# Reading a nanobody's interface with a phosphatase

The starting design is a 121-residue nanobody modelled against a TIGR01244 family phosphatase from Pseudomonadota. Every structure and outcome here is computed, not measured.

Target sequence: MSFQQLSSNFAVAGQISVEDLTPIAQAGFKSIICNRPDNEGPDQTNFSIIENAAKALGLQTRYLPAISGQVSSDHGHAMALLLKELPGPVLAYCRSGARSTNIWQLAQQSDSL

Starting nanobody: QVQLVETGGGSVQAGDSLTLSCAASERTNINSSVGWYRQVPGKEREPVAALKSYPGQTNYADSVEGRFTISRDNAKNTMYLRMSSLKPEDTAVYYCAALIELGGGRVILYWGQGTQVTVSS

Predicted structure:
């Protein structure tokens, strides 16, 4: 699996599967944020499956879905609060990583904390 | 559904203090990150203070550090922003926000309706 570092503490990826979780943990990530709504595409591993398998590896997970084309300032504010709450490094994912990137950028723009 | 209601805003003079309150719906526990934001007309909402769910660590915007204190009273399901040494640039509508975790790991951000704070020089 591949991911793109956006900062020392945050990276994005496209859709992940259960098999990706061990490499994610080995890479040093402590938390995963899902930005992809469940049932968005065929063959998508829905969030509860990722959450259950991630728990067994000691990874924290959160579900903050954003419908494609509907990323808003509220997603950015929610992401900013999550990034203060969750242990880093954090990996966020959606279908391609683009929504997760946009949400992270909004969080950085509104977050001086 | 969580409802957040801010109170305590008003008009004061520079140097004064105010305490804002944000009460959540009865029996709704705010068990995740909470925060205060403010908005000046024509600008985007900006964060002022945040309080982590555990162990209760706080973060503040540089412009308010040392003057504002965020706190929470879980028994009253209420969070507070104590504002001291107020400056005219603190004039804004203040919003409380709570990031609530629902079942299945889903998080939703809830906002209050806002309360006006006006600081005259």
């Amino acid at each position: 699996m591949s991911f793109q570092q956006l900062s020392s503490n945050f990276a994005v990826a496209g859709q992940i599967s259960v098999e990706d979780l061990t490499p994610i943990a080995q890479a040093g990530f402590k938390s995963i944020i899902c930005n992809r709504p469940d049932n968005e595409g065929p063959d998508q591993t829905n969030f509860s499956i990722i959450e259950n398998a991630a728990k067994a590896l000691g990874l924290q997970t959160r579900y903050l879905p954003a419908i494609s084309g509907q990323v808003s300032s509220d997603h950015g504010h929610a992401m900013a609060l999550l990034l203060k709450e969750l242990p880093g490094p954090v990996l966020a994912y959606c279908r391609s990583g683009a929504r997760s990137t946009n949400i992270w950028q909004l969080a950085q723009q509104s977050d001086s904390l | 559904q969580v409802q957040l209601v801010e109170t305590g805003g008003g008009s004061v003079q520079a140097g004064d203090s105010l305490t804002l309150s944000c009460a959540a719906s009865e029996r709704t526990n705010i068990n995740s990150s909470v925060g205060w934001y403010r908005q000046v007309p024509g600008k985007e909402r900006e964060p002022v203070a945040a309080l982590k769910s555990y162990p209760g660590q706080t973060n503040y915007a540089d412009s308010v550090e040392g003057r504002f204190t965020i706190s929470r009273d879980n028994a009253k399901n209420t969070m507070y922003l104590r504002m001291s040494s107020l400056k005219p640039e603190d004039t804004a509508v203040y919003y409380c926000a709570a990031l609530i975790e629902l079942g299945g790991g889903r998080v939703i951000l809830y906002w209050g309706q806002g309360t006006q704070v006006t600081v005259s020089s």

Numbering runs sequentially along each chain, rather than following an antibody scheme.

The nanobody sits against a target helix and its neighbouring strand. In its third binding loop, CDR3, Gly105 and Val107 form backbone hydrogen bonds with target Tyr63, while Leu99 rests against target Ala78, Leu81 and Leu82. Ser33 in CDR1 and Ser53 in CDR2 hydrogen-bond to target Glu85. From the framework, Tyr37 and Trp111 meet target His77, and Pro47 touches the target's tail.

Each mutant is built on and compared with the working design, the best so far. Replacements are always in the binder.

## The three binding loops

What is your call on p.Tyr54Pro with p.Gly104Ile: keep, cut or indifferent?

Prediction: cut; binding worsens greatly. Tyr54 in CDR2 originally grazes target Glu85, and Gly104 in CDR3 brushes target Phe47, Glu51 and Tyr63. The mutant has no reliable placement. Proline restricts the backbone and isoleucine adds branched bulk, so either could disturb its loop.

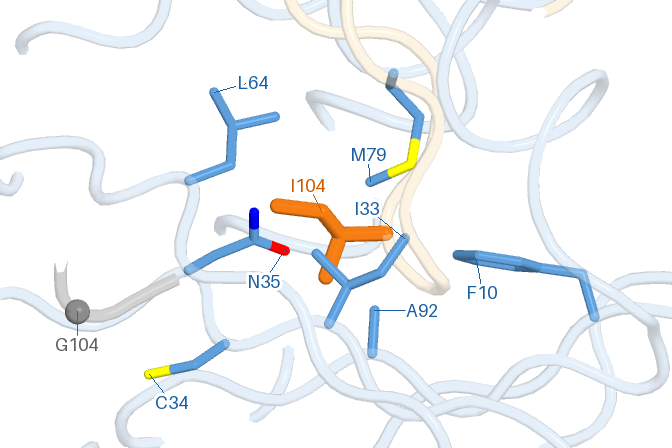
Replacement p.Gly104Ile overlaid on the earlier pose near target Ile33, Leu64 and Met79, with old side chains gray, new ones orange and target residues blue. Here and below, any dashes link polar atoms that lie close in one sampled model; some don't hold up in repeat predictions, and the text doesn't count them.

If I may ask, does p.Asn29Asp loosen the binder's hold?

Prediction: no, the hold becomes firmer. Neither side chain at this CDR1 position steadily touches the target, and binder Lys52 loses its packing against target Lys84. The contacts do not explain the gain. Asp29 joins the working design.

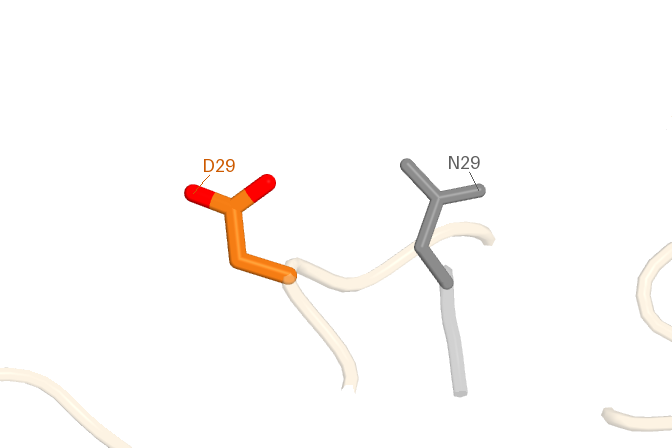
Replacement p.Asn29Asp in superimposed binders, with no target residue close enough to draw.

Do p.Ser53Ile, p.Gln57Ala, p.Glu101Val and p.Gly104Ser make a weaker binder?

Prediction: no, binding is about the same. Binder positions 53 and 33 lose their hydrogen bonds to target Glu85, but Ser32 gains one. In CDR3, Val101 still touches target Arg62 without glutamate's salt bridge, and Val107 joins it. Position 57 stays free and position 104 peripheral. Gains may offset losses; nothing is carried forward.

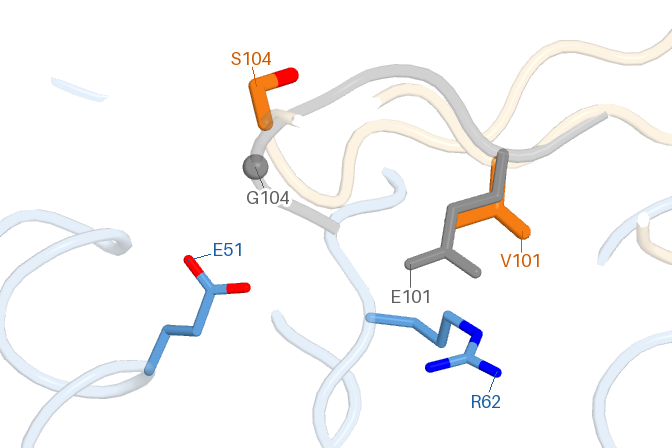
Replacements p.Glu101Val and p.Gly104Ser with target Glu51 and Arg62.

## The target's strand and helix

Where does the mutant with p.Asn59Arg, p.Gly104His, p.Gly105Ile and p.Val107Phe land relative to the working design?

Prediction: far below it. The binder docks differently, losing both backbone bonds to target Tyr63. Ile105 instead meets target Asp74 and His75, while Phe107 lies against target Leu64, Ala78 and Leu82. Position 59 leaves target Lys84 and Leu113, and His104 has no steady partner. The new packing apparently cannot make up for the strand pairing.

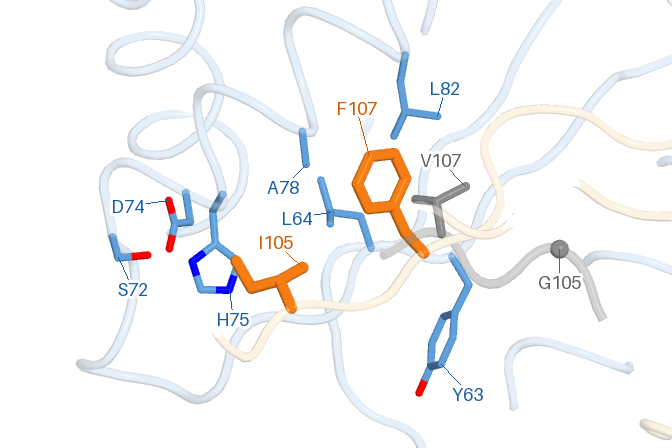
Replacements p.Val107Phe and p.Gly105Ile with target Tyr63, Leu64, Asp74, His75 and Leu82.

Can I order p.Ser33Thr with p.Lys52Phe without worrying about losing binding?

Prediction: yes, binding should improve. Thr33 preserves serine's contact with target Leu81 and hydrogen bond to target Glu85. Where Lys52 only skims the helix, Phe52 lies against target Leu81, Lys84 and Glu85. Its ring plausibly suits the leucine and the carbon stems of the charged residues. The gain comes despite binder Ser53 losing its bonds to Glu85 and Asn59 leaving Lys84. Neither replacement is isolated, and both enter the working design.

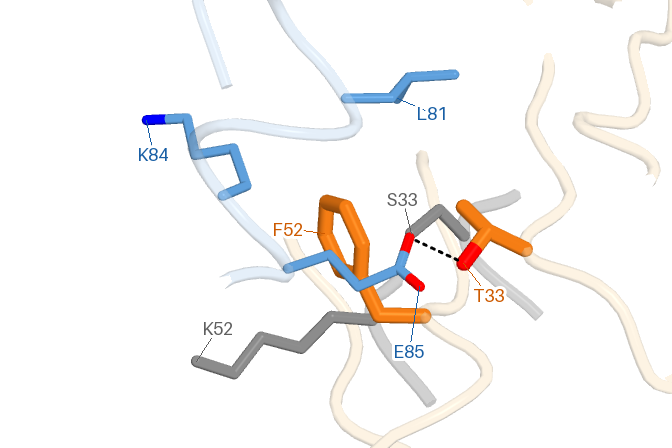
Replacements p.Lys52Phe and p.Ser33Thr with target Leu81, Lys84 and Glu85.

Should the combination of p.Tyr54Asn, p.Gly105Ser, p.Arg106Val and p.Val107Tyr be avoided?

Prediction: yes, binding drops sharply. In the working design, Tyr54 grazes target Glu85, Arg106 leans on target Tyr63 and Pro65, and its two neighbours bond to Tyr63's backbone. The mutant finds no dependable pose. Rewriting that whole segment may spoil its fit, although the CDR2 replacement could contribute.

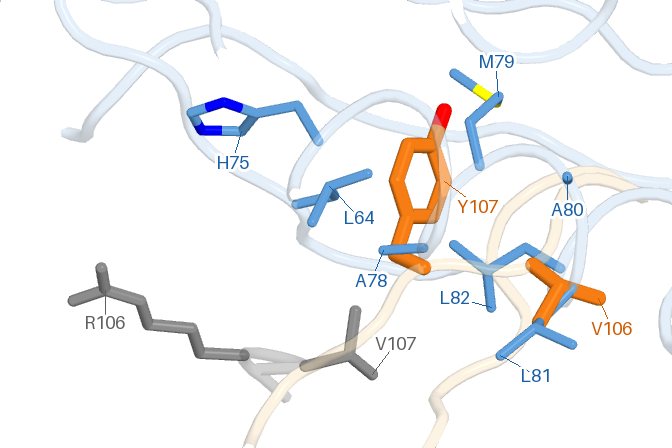
Replacements p.Val107Tyr and p.Arg106Val overlaid on the earlier pose near target Leu64, Ala78 and Leu82.

## The rim of the interface

Keep, cut or indifferent: what is your call on p.Glu101Val alone?

Prediction: indifferent; binding is essentially flat. Glu101 has no steady partner in the current working design. Val101 reaches target Arg62, as does binder Val107, while binder Arg106 leaves target Pro65. An added contact need not bring a net benefit, and the replacement is set aside.

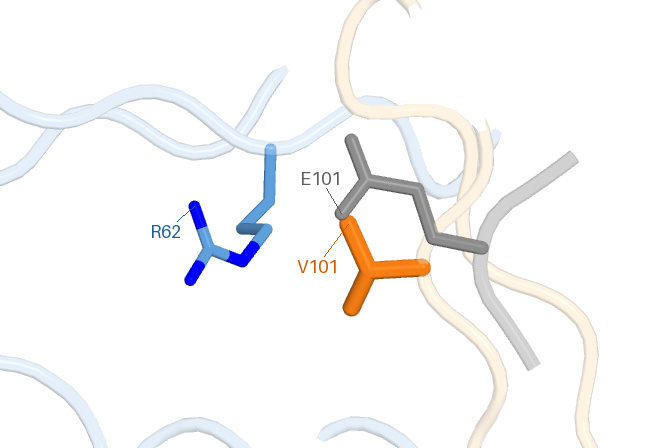
Replacement p.Glu101Val with target Arg62.

Would you say p.Val34Tyr with p.Gly104Ser reduces the binder's hold?

Prediction: no, the hold is largely unaffected. Position 34 in CDR1 makes no steady target contact either way. Ser104 gives up glycine's faint touch on target Phe47 and Tyr63, and binder Asn59 leaves target Leu113. These contacts seem dispensable here. The working design stays.

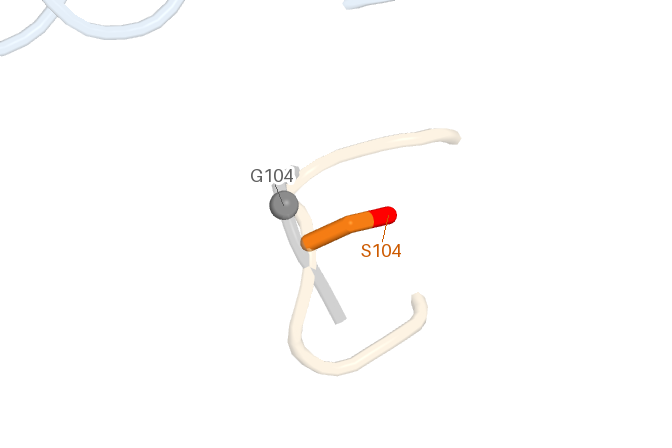
Replacement p.Gly104Ser, with no target residue near enough to show.

Do p.Pro55Lys and p.Gly103Arg weaken the binder?

Prediction: no, binding is roughly unchanged. These CDR2 and CDR3 positions lack steady target contacts before and after. The long, positive side chains probably remain in solvent, and neither is adopted.

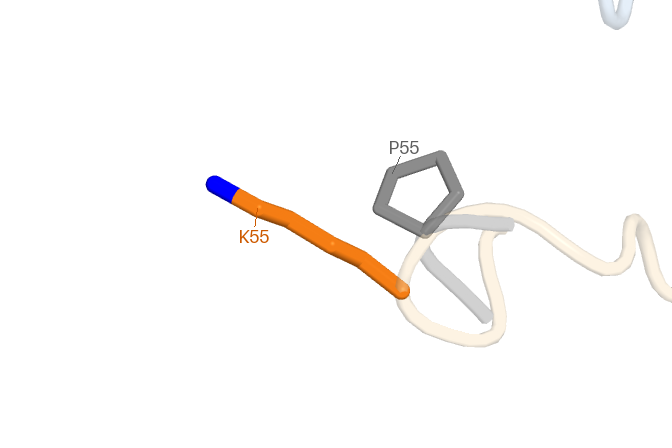
Replacement p.Pro55Lys, with no target residue within drawing range.

## CDR3 and its neighbours along the strand

Where do p.Thr33Ile, p.Phe52Tyr, p.Asn59Tyr and p.Gly105Phe together place the mutant against the working design?

Prediction: far below it. In a different pose, positions 33 and 52 leave the target's Leu81–Glu85 patch, and position 59 leaves target Leu113. Phe105 exchanges the backbone bond to target Tyr63 for packing against target Pro37, Pro65 and Ile67. Isoleucine also lacks threonine's hydrogen-bonding hydroxyl, so several causes are plausible.

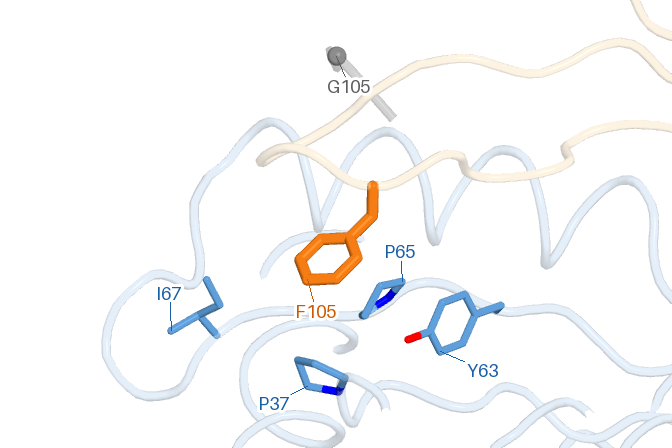
Replacement p.Gly105Phe in superimposed binders, with target Pro37, Tyr63, Pro65 and Ile67.

Can I order p.Tyr54Ala, p.Asn59Gln, p.Gly105Ile and p.Arg106Tyr together without risking binding?

Prediction: no, binding likely drops steeply. The binder shifts, and Ile105 again meets target Asp74 and His75 instead of bonding to target Tyr63. Position 106 loses target Tyr63 and Pro65, while positions 54 and 59 lose target Glu85 and Leu113, respectively. Disrupted strand pairing is again a possible cause.

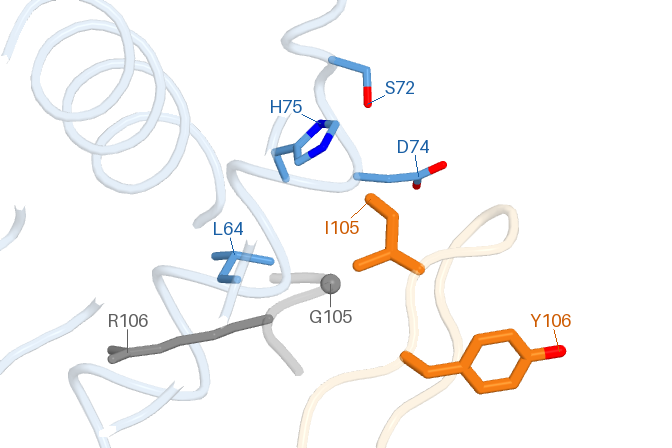
Replacements p.Gly105Ile and p.Arg106Tyr in superimposed binders, with target Leu64, Ser72, Asp74 and His75.

Should p.Gly104Ser on its own be avoided?

Prediction: not necessarily; it is about neutral. Only the glancing contacts with target Phe47 and Tyr63 disappear. This position appears to have room for a small polar side chain, but the working design keeps glycine.

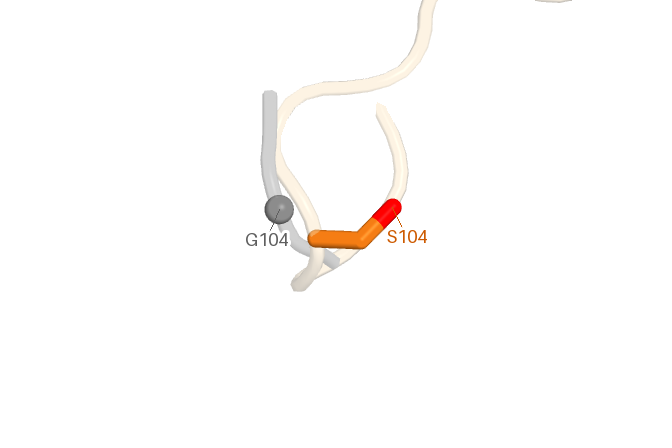
Replacement p.Gly104Ser, with no target residue close enough to include.

How would you call p.Ser53Tyr with p.Gly105Ala: keep, cut or indifferent?

Prediction: cut; binding worsens greatly. The pose changes, position 53 loses its light touch on target Glu85, and Ala105 meets target Pro65 instead of bonding to target Tyr63. Even a methyl group may be too much where glycine allows a close approach or an unusual backbone bend. However, Tyr53 could share the blame.

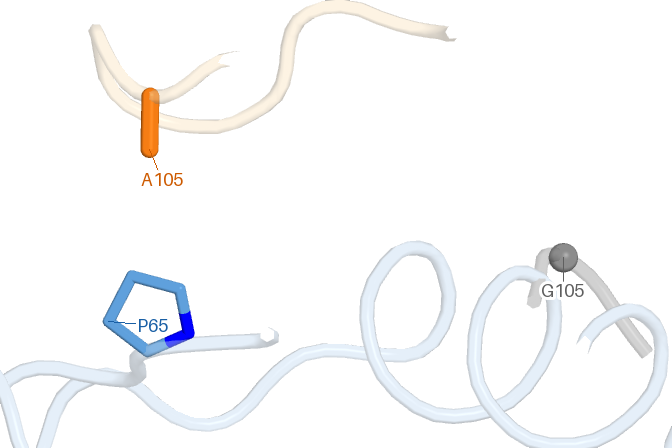
Replacement p.Gly105Ala in superimposed binders, with target Pro65.

## Along the helix to its end

May I ask whether p.Ala50Val, p.Asn59Asp, p.Gly104His and p.Leu109Phe reduce the binder's hold?

Prediction: yes, the hold is much reduced. Yet Val50 in CDR2 sits more fully against target Leu81 and Leu113 than alanine does, and Phe109 in CDR3 adds target Asp74 and Leu81 to leucine's partners, His77 and Ala78. Asp59 retains target Leu113, His104 remains marginal, and binder Arg106 leaves target Pro65. Crowding or the added negative charge might matter, but the contacts do not settle it.

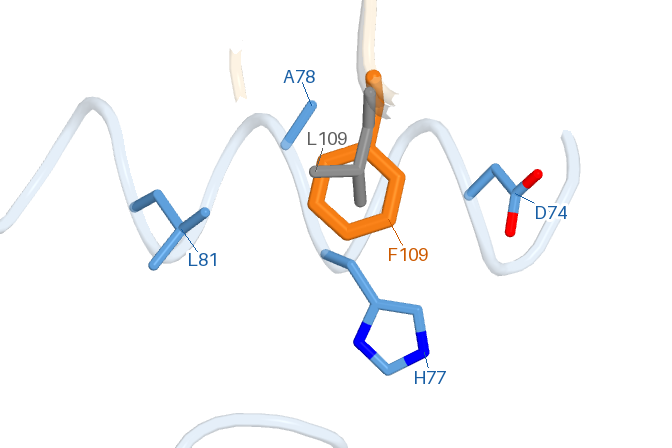
Replacement p.Leu109Phe with target Asp74, His77, Ala78 and Leu81.

Do p.Phe52Trp and p.Gln57Asn make this a weaker binder?

Prediction: yes, weaker. Trp52 keeps phenylalanine's three partners and adds a hydrogen bond to target Leu81's backbone, but binder Thr33 loses its bond to target Glu85. Position 57 has no steady contact either way. The larger ring may unsettle the neighbouring polar contact, though it is not tested alone.

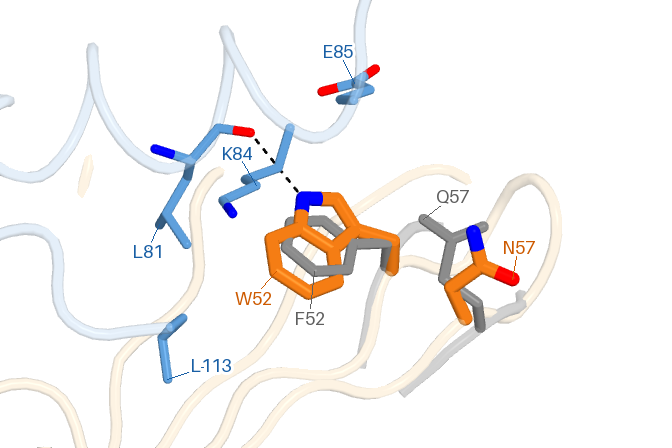
Replacements p.Phe52Trp and p.Gln57Asn with target Leu81, Lys84, Glu85 and Leu113.

Where does the mutant with p.Pro55Lys, p.Gly56Arg, p.Glu101Val and p.Gly104Ser land beside the working design?

Prediction: above it. Unlike proline, Lys55 rests against target Lys84 and Glu85 and hydrogen-bonds to Lys84's backbone. Binder Tyr54 gains packing and a backbone hydrogen bond with Glu85. Val101 and Val107 reach target Arg62, Ser104 grazes target Phe47, and binder Leu109 leaves target His77.

Arg56, like the glycine before it, has no steady partner. The other three replacements have each appeared in neutral mutants, where Lys55 makes no steady contact. Changing positions 55 and 56 together may therefore reshape CDR2, but no single replacement can take the credit. All four are kept.

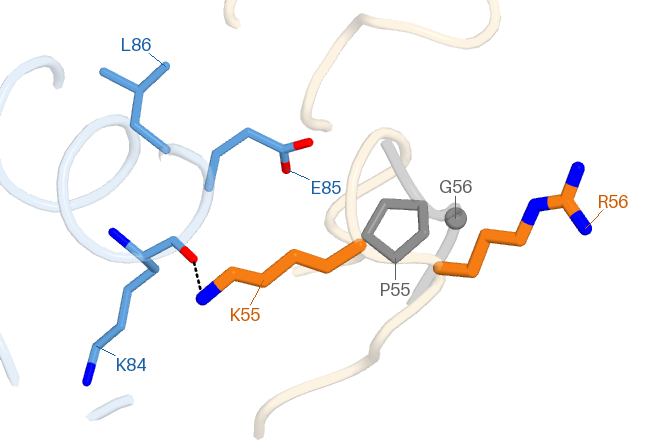
Replacements p.Pro55Lys and p.Gly56Arg with target Lys84, Glu85 and Leu86.

## The whole interface

The best design overall carries p.Asn29Asp, p.Ser33Thr, p.Lys52Phe, p.Pro55Lys, p.Gly56Arg, p.Glu101Val and p.Gly104Ser. It is predicted to bind far better than the start, with a confidently modelled interface.

Final nanobody: QVQLVETGGGSVQAGDSLTLSCAASERTDINSTVGWYRQVPGKEREPVAALFSYKRQTNYADSVEGRFTISRDNAKNTMYLRMSSLKPEDTAVYYCAALIVLGSGRVILYWGQGTQVTVSS

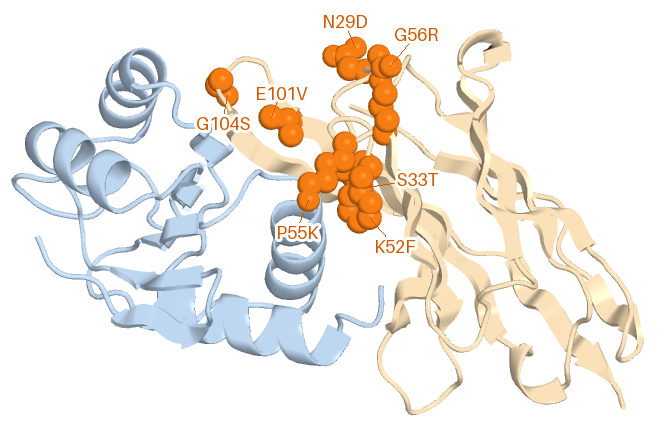
The final complex, with the target pale blue, the binder pale orange and side chains that differ from the start as orange spheres.

The predictions favor a CDR3 that pairs with target Tyr63's backbone through Gly105 and Val107. Every mutant replacing Gly105 fares far worse, although each carries other changes too. Binder Leu99 and Val107 supply nonpolar packing around target Leu82, while framework Tyr37 and Trp111 cover target His77, with Trp111 also hydrogen-bonding to target Asp74.

At the helix end, they favor a small hydroxyl side chain at binder position 33 for target Glu85, beside phenylalanine at 52 over target Leu81 and Lys84. The Tyr54–Lys55–Arg56 segment extends that contact in the best design, and Asp29 helps for reasons the contacts leave open.

Binder position 104 tolerates serine, whereas bulkier residues there, like replacements of Tyr54 or Asn59, appear only in much poorer combinations. Above all, the predictions argue against adding bulk at the expense of the strand pairing or the hydrogen bonding to target Glu85.